An aspartate in an acidic loop stood out on the target, Lsr2 from Actinomycetes: both interface helices of the starting minibinder reached it. Nearby, target isoleucines offered a hydrophobic surface. All structures and binding outcomes described here were computed, and none was measured in an experiment.

Target sequence: MAKKVKTILIDDIDSSDAAETVAFSLDNVNYEIDLNAAHAKELRDSLQRWIDAGRKVSGRRRRGTTPAVNNEVRELNRRVRAWAGEKGIPVNDRGRVPQKLIDQYRDATGDK

Starting binder: SYFSPRVQRLWEDFERFARAVARKLKSLLRKGVSVEVVRLALRRVYRRKVAVADRRIKSPRQRRIFKMRLFRFYMMHLRELQEVARALQ

Predicted complex (target, then binder):
């Protein structure tokens, strides 16, 4: 029989039982917080004033090109080129890393 | 060890929180929740507090010391939970 292990959630503020995990973002930084029902309501209520005054935008392009994102892409490309060199796989020494090579790297190493 | 006043307050807040979590998880063991479930909950809390330390402590030295203390506190409570679970069998 298949066994599932339930995760007990602990409220990150006061250590009570959490009812849910709330995800939110500010300035392109993503957060998660485990909250009991009262804290989840409090968080959502505190945001309501700003939501009411704000303009909802489409979610399809929620992440622009930022310095932190560019650094992560540069680091990934560096790792892929290093791995390819170690394995003897030819790769261009300048410009973009082909997506096919990135996919091979991820399949071989499990790096996300 | 030497934390700045801000990092020391963060540690004191964590310590209070972790003690409350440890009490809750021991209570859950006594109510029949499996040791595996409470161990996973403790690990989740530990990992979340490590993430807070990585974000909020800018001094590499203080951050390293803080994370070593987090790990020791986590291992101490993990051992304690296992001992309680064995006593209940």
């Amino acid at each position: 029989m298949a066994k599932k292990v339930k995760t007990i959630l602990i409220d990150d503020i006061d250590s009570s039982d959490a009812a849910e995990t709330v995800a939110f973002s500010l300035d392109n930084v993503n957060y998660e917080i485990d909250l009991n029902a009262a804290h989840a309501k409090e968080l959502r209520d505190s945001l309501q004033r700003w939501i009411d005054a704000g303009r909802k935008v489409s979610g399809r392009r929620r992440r622009g090109t930022t310095p932190a994102v560019n650094n992560e892409v540069r680091e990934l490309n560096r790792r892929v080129r290093a791995w390819a060199g170690e394995k003897g796989i030819p790769v261009n020494d300048r410009g973009r890393v082909p997506q096919k090579l990135i996919d091979q790297y991820r399949d071989a190493t499990g790096d996300k | 060890s030497y934390f700045s006043p801000r990092v020391q307050r963060l540690w004191e807040d964590f310590e209070r929180f972790a003690r409350a979590v440890a009490r809750k998880l021991k209570s859950l063991l006594r109510k029949g929740v499996s040791v595996e479930v409470v161990r996973l909950a403790l690990r989740r809390v530990y990992r979340r507090k490590v993430a807070v330390a990585d974000r909020r402590i800018k001094s590499p030295r203080q951050r390293r010391i803080f994370k070593m203390r987090l790990f020791r506190f986590y291992m101490m409570h993990l051992r304690e939970l296992q001992e309680v679970a064995r006593a209940l069998q």

That aspartate was Asp12. From the binder's first helix, Phe17 lay against target residues Asp11 to Ser15, Lys24 paired with Asp17, and Leu28 touched Ile8. From the second, Val37 and Ala41 also met target Ile8, Arg44 paired with Asp34, Arg48 with both Asp12 and Asp34, and Arg55 rested on Tyr31.

## Mutant 1: positions 17, 20 and 48

Phe17His, Ala20Gly and Arg48His together gave tighter predicted binding than the starting design. His17 kept the phenylalanine's packing and added hydrogen bonds to the target backbone at Asp11, Asp12 and Ser15, which a phenyl ring cannot make. Gly20, like the alanine, only grazed target Ser15. His48 rested on Asp12, giving up the arginine's salt bridges and its bond to the target's Glu32 backbone. The new hydrogen bonds plausibly drove the gain, though no substitution was isolated. This mutant became the current lead.

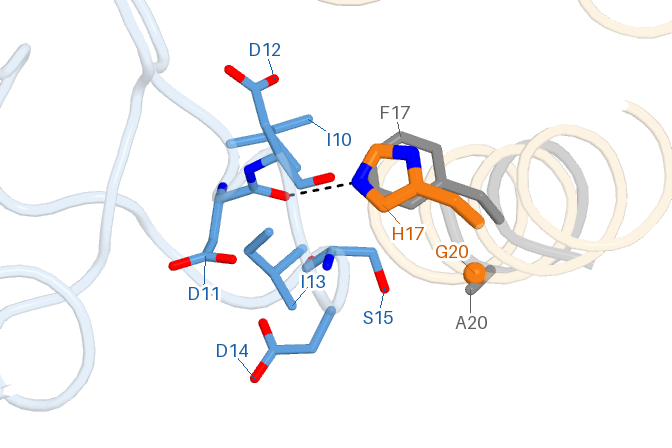
Phe17His and Ala20Gly beside target Ile10 to Ser15, with old side chains gray, new ones orange and target residues blue. Dashes in these pictures mark polar contacts in a single prediction; the text goes by what most predictions agree on, which may be fewer bonds.

## Mutant 2: positions 24, 27 and 60

With Lys24Leu, Ser27Arg and Pro60Ser, the complex was predicted to form far less readily than with the current lead. Leucine could not keep Lys24's salt bridge to target Asp17, while Ser27 and Pro60 had made no steady contact. The mutant could not be placed reliably on the target, so the cause stayed open, and it was dropped.

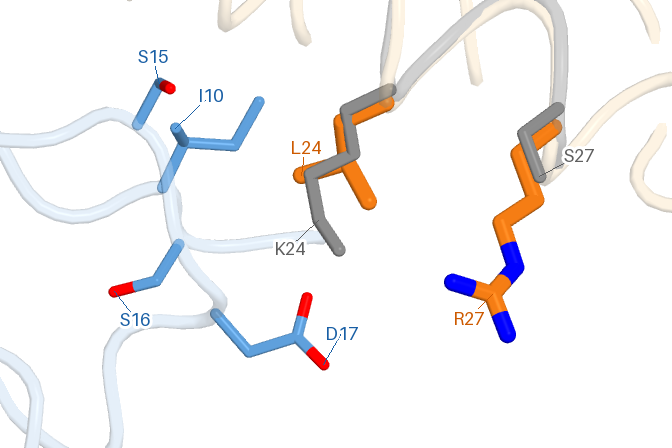
Lys24Leu and Ser27Arg overlaid on the earlier pose, near target Ile10, Ser16 and Asp17.

## Mutant 3: positions 41, 45 and 55

The main point about Ala41Glu, Val45Leu and Arg55Ser was that they greatly weakened the modelled interaction. In the current lead, Ala41 sat against target Ile8, Val45 brushed Ile10 and Arg55 lay on Tyr31. Glutamate may have crowded Ile8, and serine may have been too short to reach Tyr31, but no dependable structure emerged to check either idea.

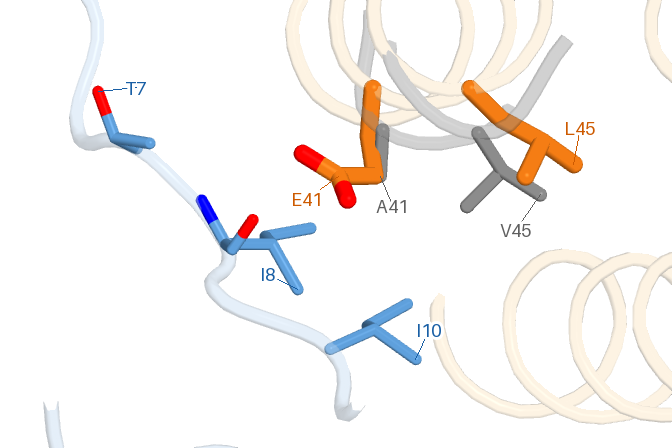
Ala41Glu and Val45Leu with target Thr7, Ile8 and Ile10.

## Mutant 4: position 60

Applied alone to the current lead, Pro60Ser was predicted to be neutral for binding. Neither residue, in the binder's third helix, made steady target contact. The substitution was not kept, but it suggested that mutant 2's trouble lay in the first helix.

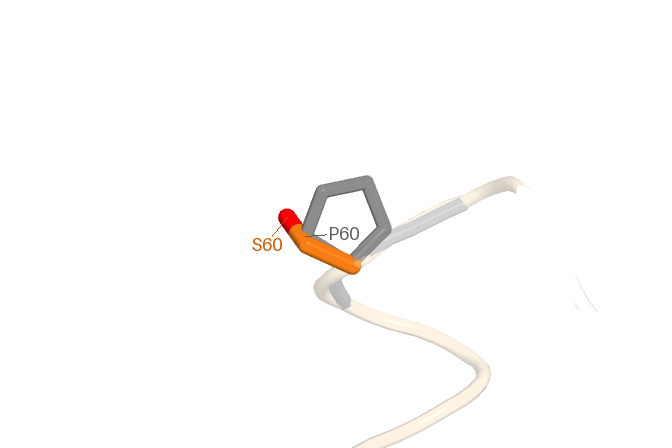
Pro60Ser, with the old binder overlaid on the new pose and no target residue close enough to draw.

## Mutant 5: positions 17, 28 and 41

His17Asn, Leu28Gly and Ala41Lys gave far looser predicted binding than the current lead. They removed the ring that lay along the target's acidic loop, stripped one side chain away from target Ile8 and put a long, charged one beside it. Any of these could have hurt, and no trustworthy pose remained to tell them apart.

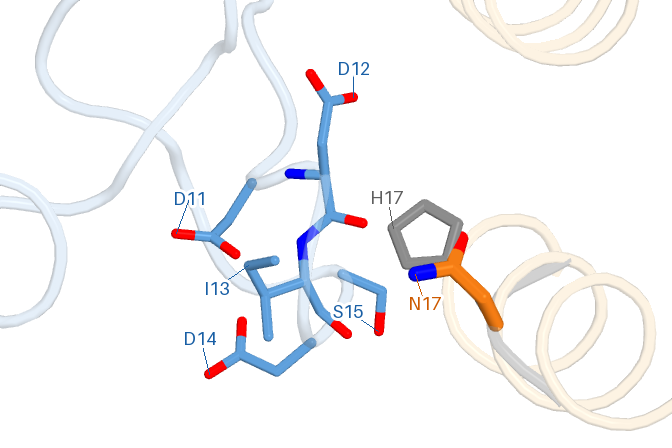
His17Asn overlaid on the earlier pose, beside target Asp11 to Ser15.

## Mutant 6: position 28

After Leu28Lys, the complex was expected to form more readily. Leucine had packed against target Ile8; lysine preserved that contact and added a salt bridge to target Asp17. Its hydrocarbon stem and charged tip apparently suited this border between hydrophobic and acidic surfaces. Although binder Val21 lost contact with target Ile10, Lys28 joined the current lead.

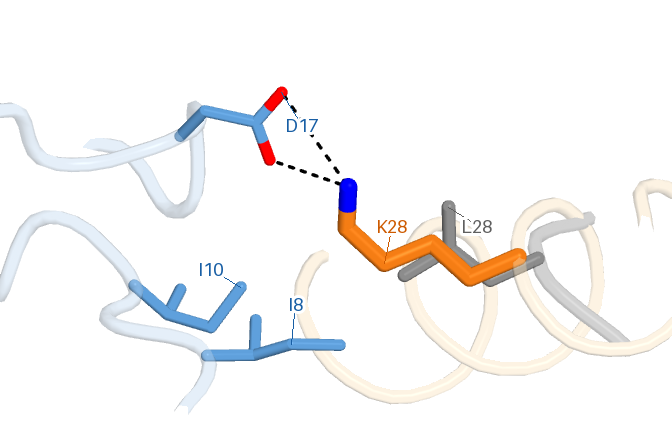
Leu28Lys with target Ile8, Ile10 and Asp17.

## Mutant 7: positions 20, 37 and 41

What mattered about Gly20Arg, Val37Glu and Ala41Leu was that they sharply weakened the predicted interaction, leaving no reliable pose. Gly20 had skimmed target Ser15, while Val37 and Ala41 had met Ile8. Added bulk at 20 or 41, or a charge against the isoleucine, could each have been responsible.

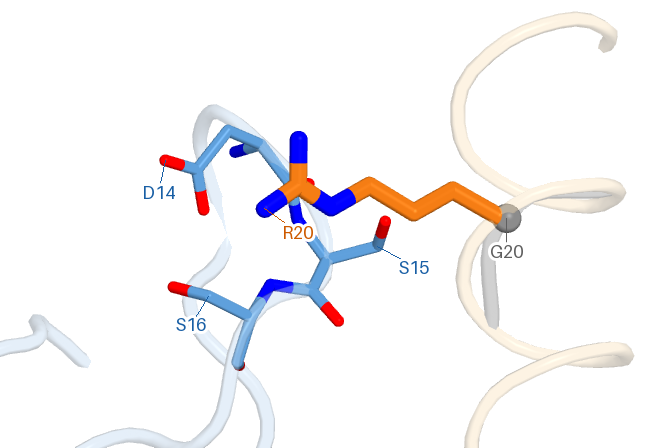
Gly20Arg overlaid on the earlier pose, near target Asp14, Ser15 and Ser16.

## Mutant 8: positions 33, 38 and 48

In this binder, Val33Ala, Val38Leu and His48Phe were predicted to be highly detrimental to binding. Val33, in a loop, and Val38, in the second helix, had only grazed target Ile8. His48 had rested on target Asp12, whose carboxylate may prefer a polar neighbour to a phenyl ring. Without a credible complex, that remained a guess.

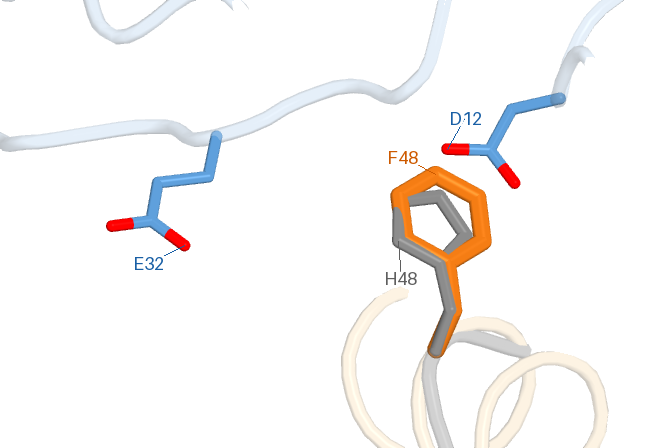
His48Phe overlaid on the earlier pose, with target Asp12 and Glu32.

## Mutant 9: positions 17, 48 and 55

His17Thr, His48Lys and Arg55Phe made computed binding much looser than the current lead's. The binder shifted, and Thr17 merely brushed target Asp12 and Ser15, without histidine's backbone hydrogen bonds. Lys48 formed salt bridges to target Asp12 and Asp34, and Phe55 met Val29 instead of Tyr31. The new charge pairs seemingly could not offset the lost hold on the loop.

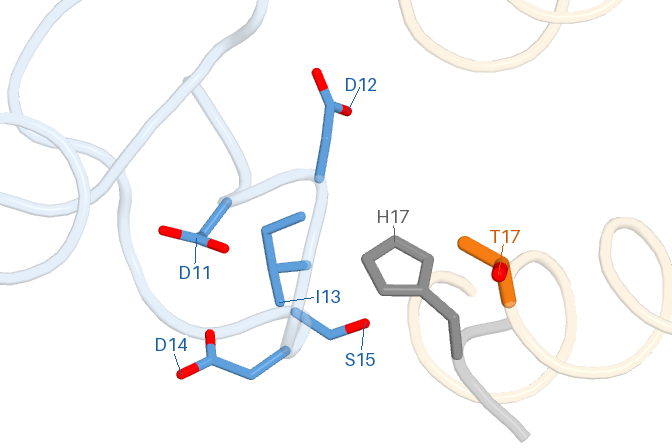
His17Thr beside target Asp11 to Ser15.

## Mutant 10: position 41

With Ala41Lys alone, the modelled complex formed far less readily, and no convincing pose was found. Alanine's methyl group had fitted against target Ile8, probably with little room to spare. Lysine was enough to cause the loss, and crowding would also fit the earlier mutants carrying glutamate or leucine here.

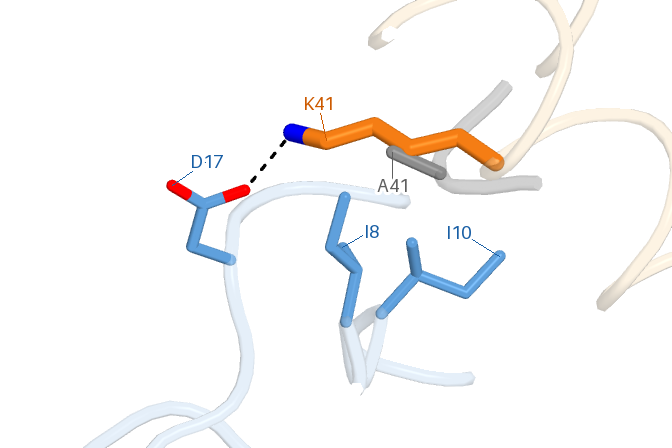
Ala41Lys with target Ile8, Ile10 and Asp17.

## Mutant 11: positions 21, 24 and 47

The thing to know about Val21Ala, Lys24Leu and Arg47Glu was that they left the predicted interaction about the same. Leu24 still touched target Asp17 but lost the salt bridge and the Ser16 contact. Position 21 switched from target Ser15 to Ile10, and position 47 stayed out of contact. Binder Val45 gained packing with Ile10 and His48 a hydrogen bond to Asp12, perhaps compensating. The mutant was not kept, but Lys24's salt bridge looked dispensable, at least with Lys28 present.

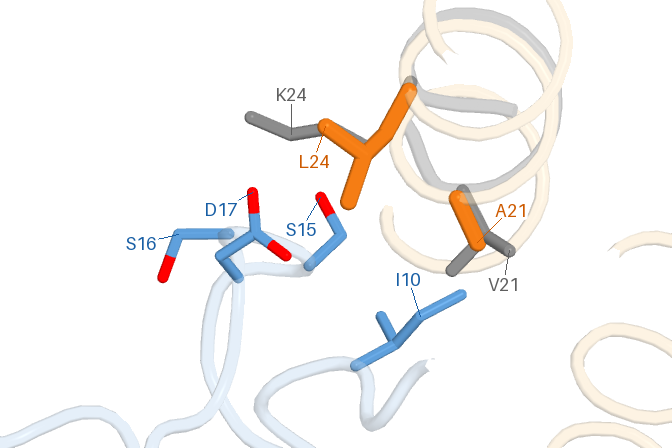
Lys24Leu and Val21Ala with target Ile10, Ser15, Ser16 and Asp17.

## Mutant 12: position 31

Applied to the current lead, Lys31Glu was predicted to be neutral for binding and was not retained. Neither side chain at this first-helix position steadily touched the target, which probably explained why reversing the charge mattered so little.

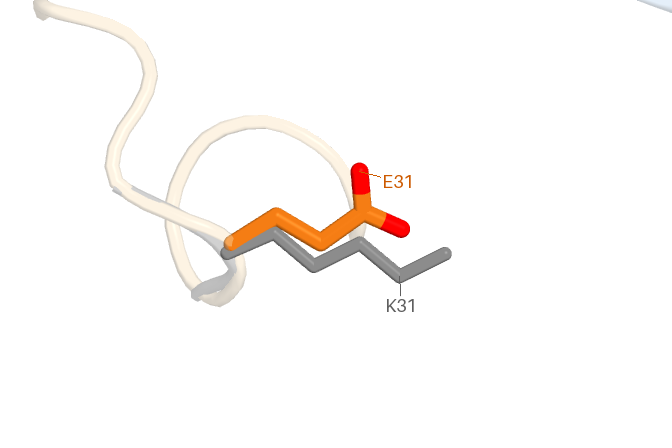
Lys31Glu, with the old binder overlaid on the new pose and no target residue within drawing range.

## Mutant 13: aspartate at 36

Glu36Asp gave predicted binding indistinguishable from the current lead's. It shortened a second-helix side chain while preserving its charge, and neither version had a steady target contact. Glu36 stayed.

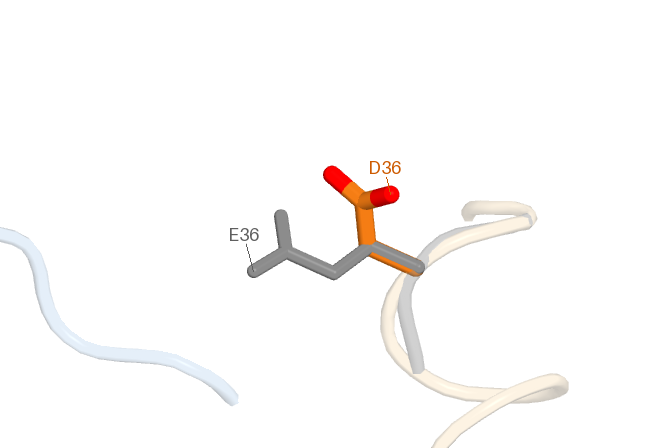
Glu36Asp, with the old binder overlaid on the new pose and no target residue near enough to show.

## Mutant 14: histidine at 36

After Glu36His, the complex was predicted to form far less readily. Histidine made no steady target contact either, yet the pose shifted: binder His17 lost its hydrogen bond to the target's Ser15 backbone, and Val21 came away from that serine. The contacts at position 36 did not explain why.

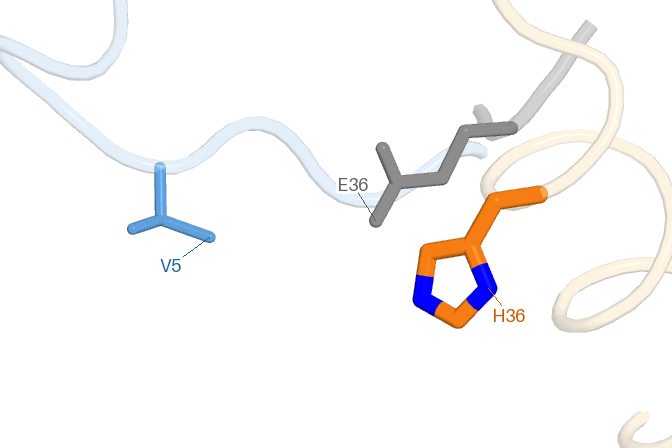
Glu36His with target Val5.

## Mutant 15: position 24

The key fact about Lys24Tyr was that it greatly weakened the computed interaction. Tyrosine reached target Ile8 and Ile10 and replaced the salt bridge to Asp17 with a hydrogen bond. Meanwhile, target Ser15 again lost its hydrogen bond with binder His17 and its packing with Val21. The bulky ring may have won local contacts at the expense of the fit along the loop.

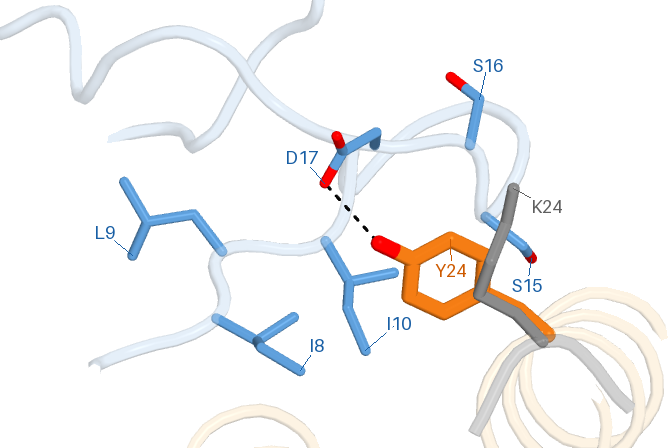
Lys24Tyr with target Ile8 to Ile10 and Ser15 to Asp17.

## Mutant 16: positions 24, 28 and 55

Introduced together, Lys24Val, Lys28Phe and Arg55Tyr were predicted to be very harmful to binding. Both lysines that had paired with target Asp17 were gone, as was the arginine on Tyr31. Leaving Asp17 without a positive partner was a plausible cause, though the pose was too uncertain to inspect.

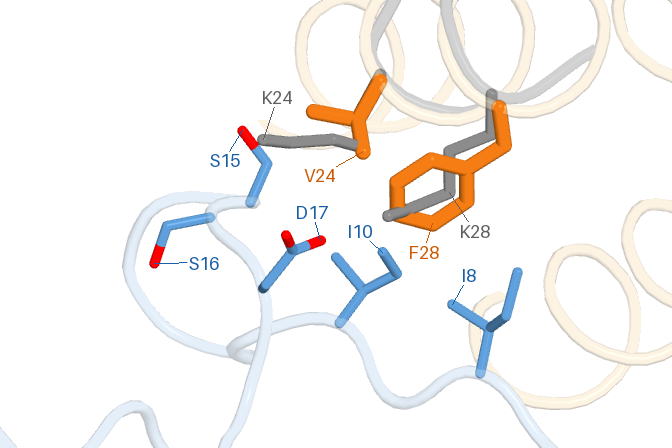
Lys24Val and Lys28Phe overlaid on the earlier pose, near target Ile8, Ile10 and Asp17.

## Mutant 17: positions 22, 24 and 41

Ala22Leu, Lys24Leu and Ala41Ser gave tighter predicted binding than the current lead. Ser41 kept alanine's contact with target Ile8 and added a hydrogen bond to its backbone, apparently being small enough to fit. Leu24 traded the salt bridge for packing against target Ile10 while still touching Asp17, and binder Val21 and Val45 also closed onto Ile10. Position 22 remained out of contact. Serine's bond and the hydrophobic cluster were both plausible contributors, and all three substitutions were carried forward.

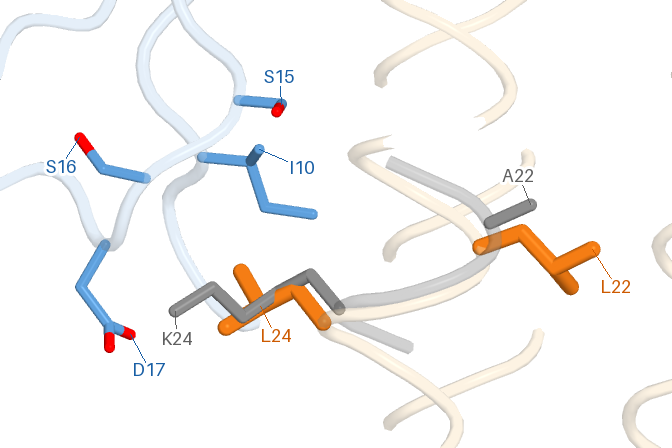
Lys24Leu and Ala22Leu with target Ile10, Ser15, Ser16 and Asp17.

## Mutant 18: positions 17, 24 and 40

With His17Ile, Leu24Ile and Leu40Asn, the complex was expected to form far less readily. Ile17 only skimmed the target loop, Ile24 met Ser16 instead of Ile10 and Asp17, and binder Val45 left Ile10. Asn40 kept leucine's contact with target Val5 and bonded to the Lys6 backbone, while binder Val37 gained contact with Lys6 and Thr7. Those gains seemingly counted for less than the lost histidine bonds and Ile10 packing.

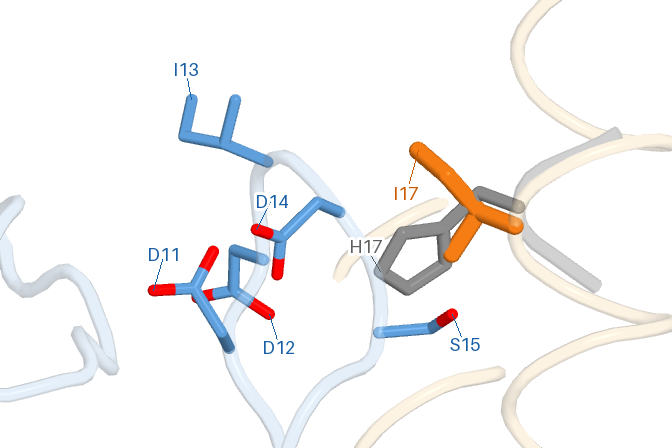
His17Ile beside target Asp11 to Ser15.

## The resulting binder

Mutant 17 was the best design, with predicted binding far better than the start. It carried Phe17His, Ala20Gly, Ala22Leu, Lys24Leu, Leu28Lys, Ala41Ser and Arg48His.

Final binder: SYFSPRVQRLWEDFERHARGVLRLLKSKLRKGVSVEVVRLSLRRVYRHKVAVADRRIKSPRQRRIFKMRLFRFYMMHLRELQEVARALQ

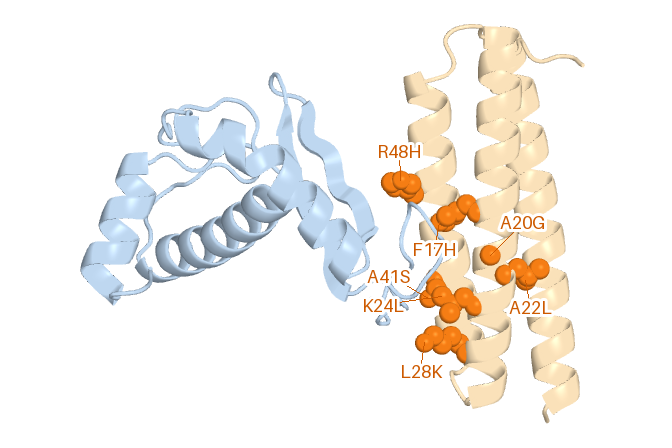
The final complex, with the target pale blue, the binder pale orange and side chains that differ from the start as orange spheres.

The predictions favored histidine at binder position 17, where it could both pack and hydrogen-bond along the target backbone around Asp12. At 28 they favored lysine, spanning target Ile8 and Asp17, the only gain traced to a single substitution. Position 41 called for a small side chain, alanine or serine, against Ile8. Aliphatic residues at 21, 24, 25 and 45 covered target Ile10. Binder Val37, Leu40, Arg44, His48 and Arg55 completed the interface, meeting target Ile8, Val5, Asp34, Asp12 and Tyr31, respectively.

The predictions disfavored lysine at 41, tyrosine at 24 and, for unclear reasons, histidine at 36. Less certainly, since those substitutions came in groups, they also argued against other large residues at 41, replacing His17, and leaving target Asp17 without a positive partner.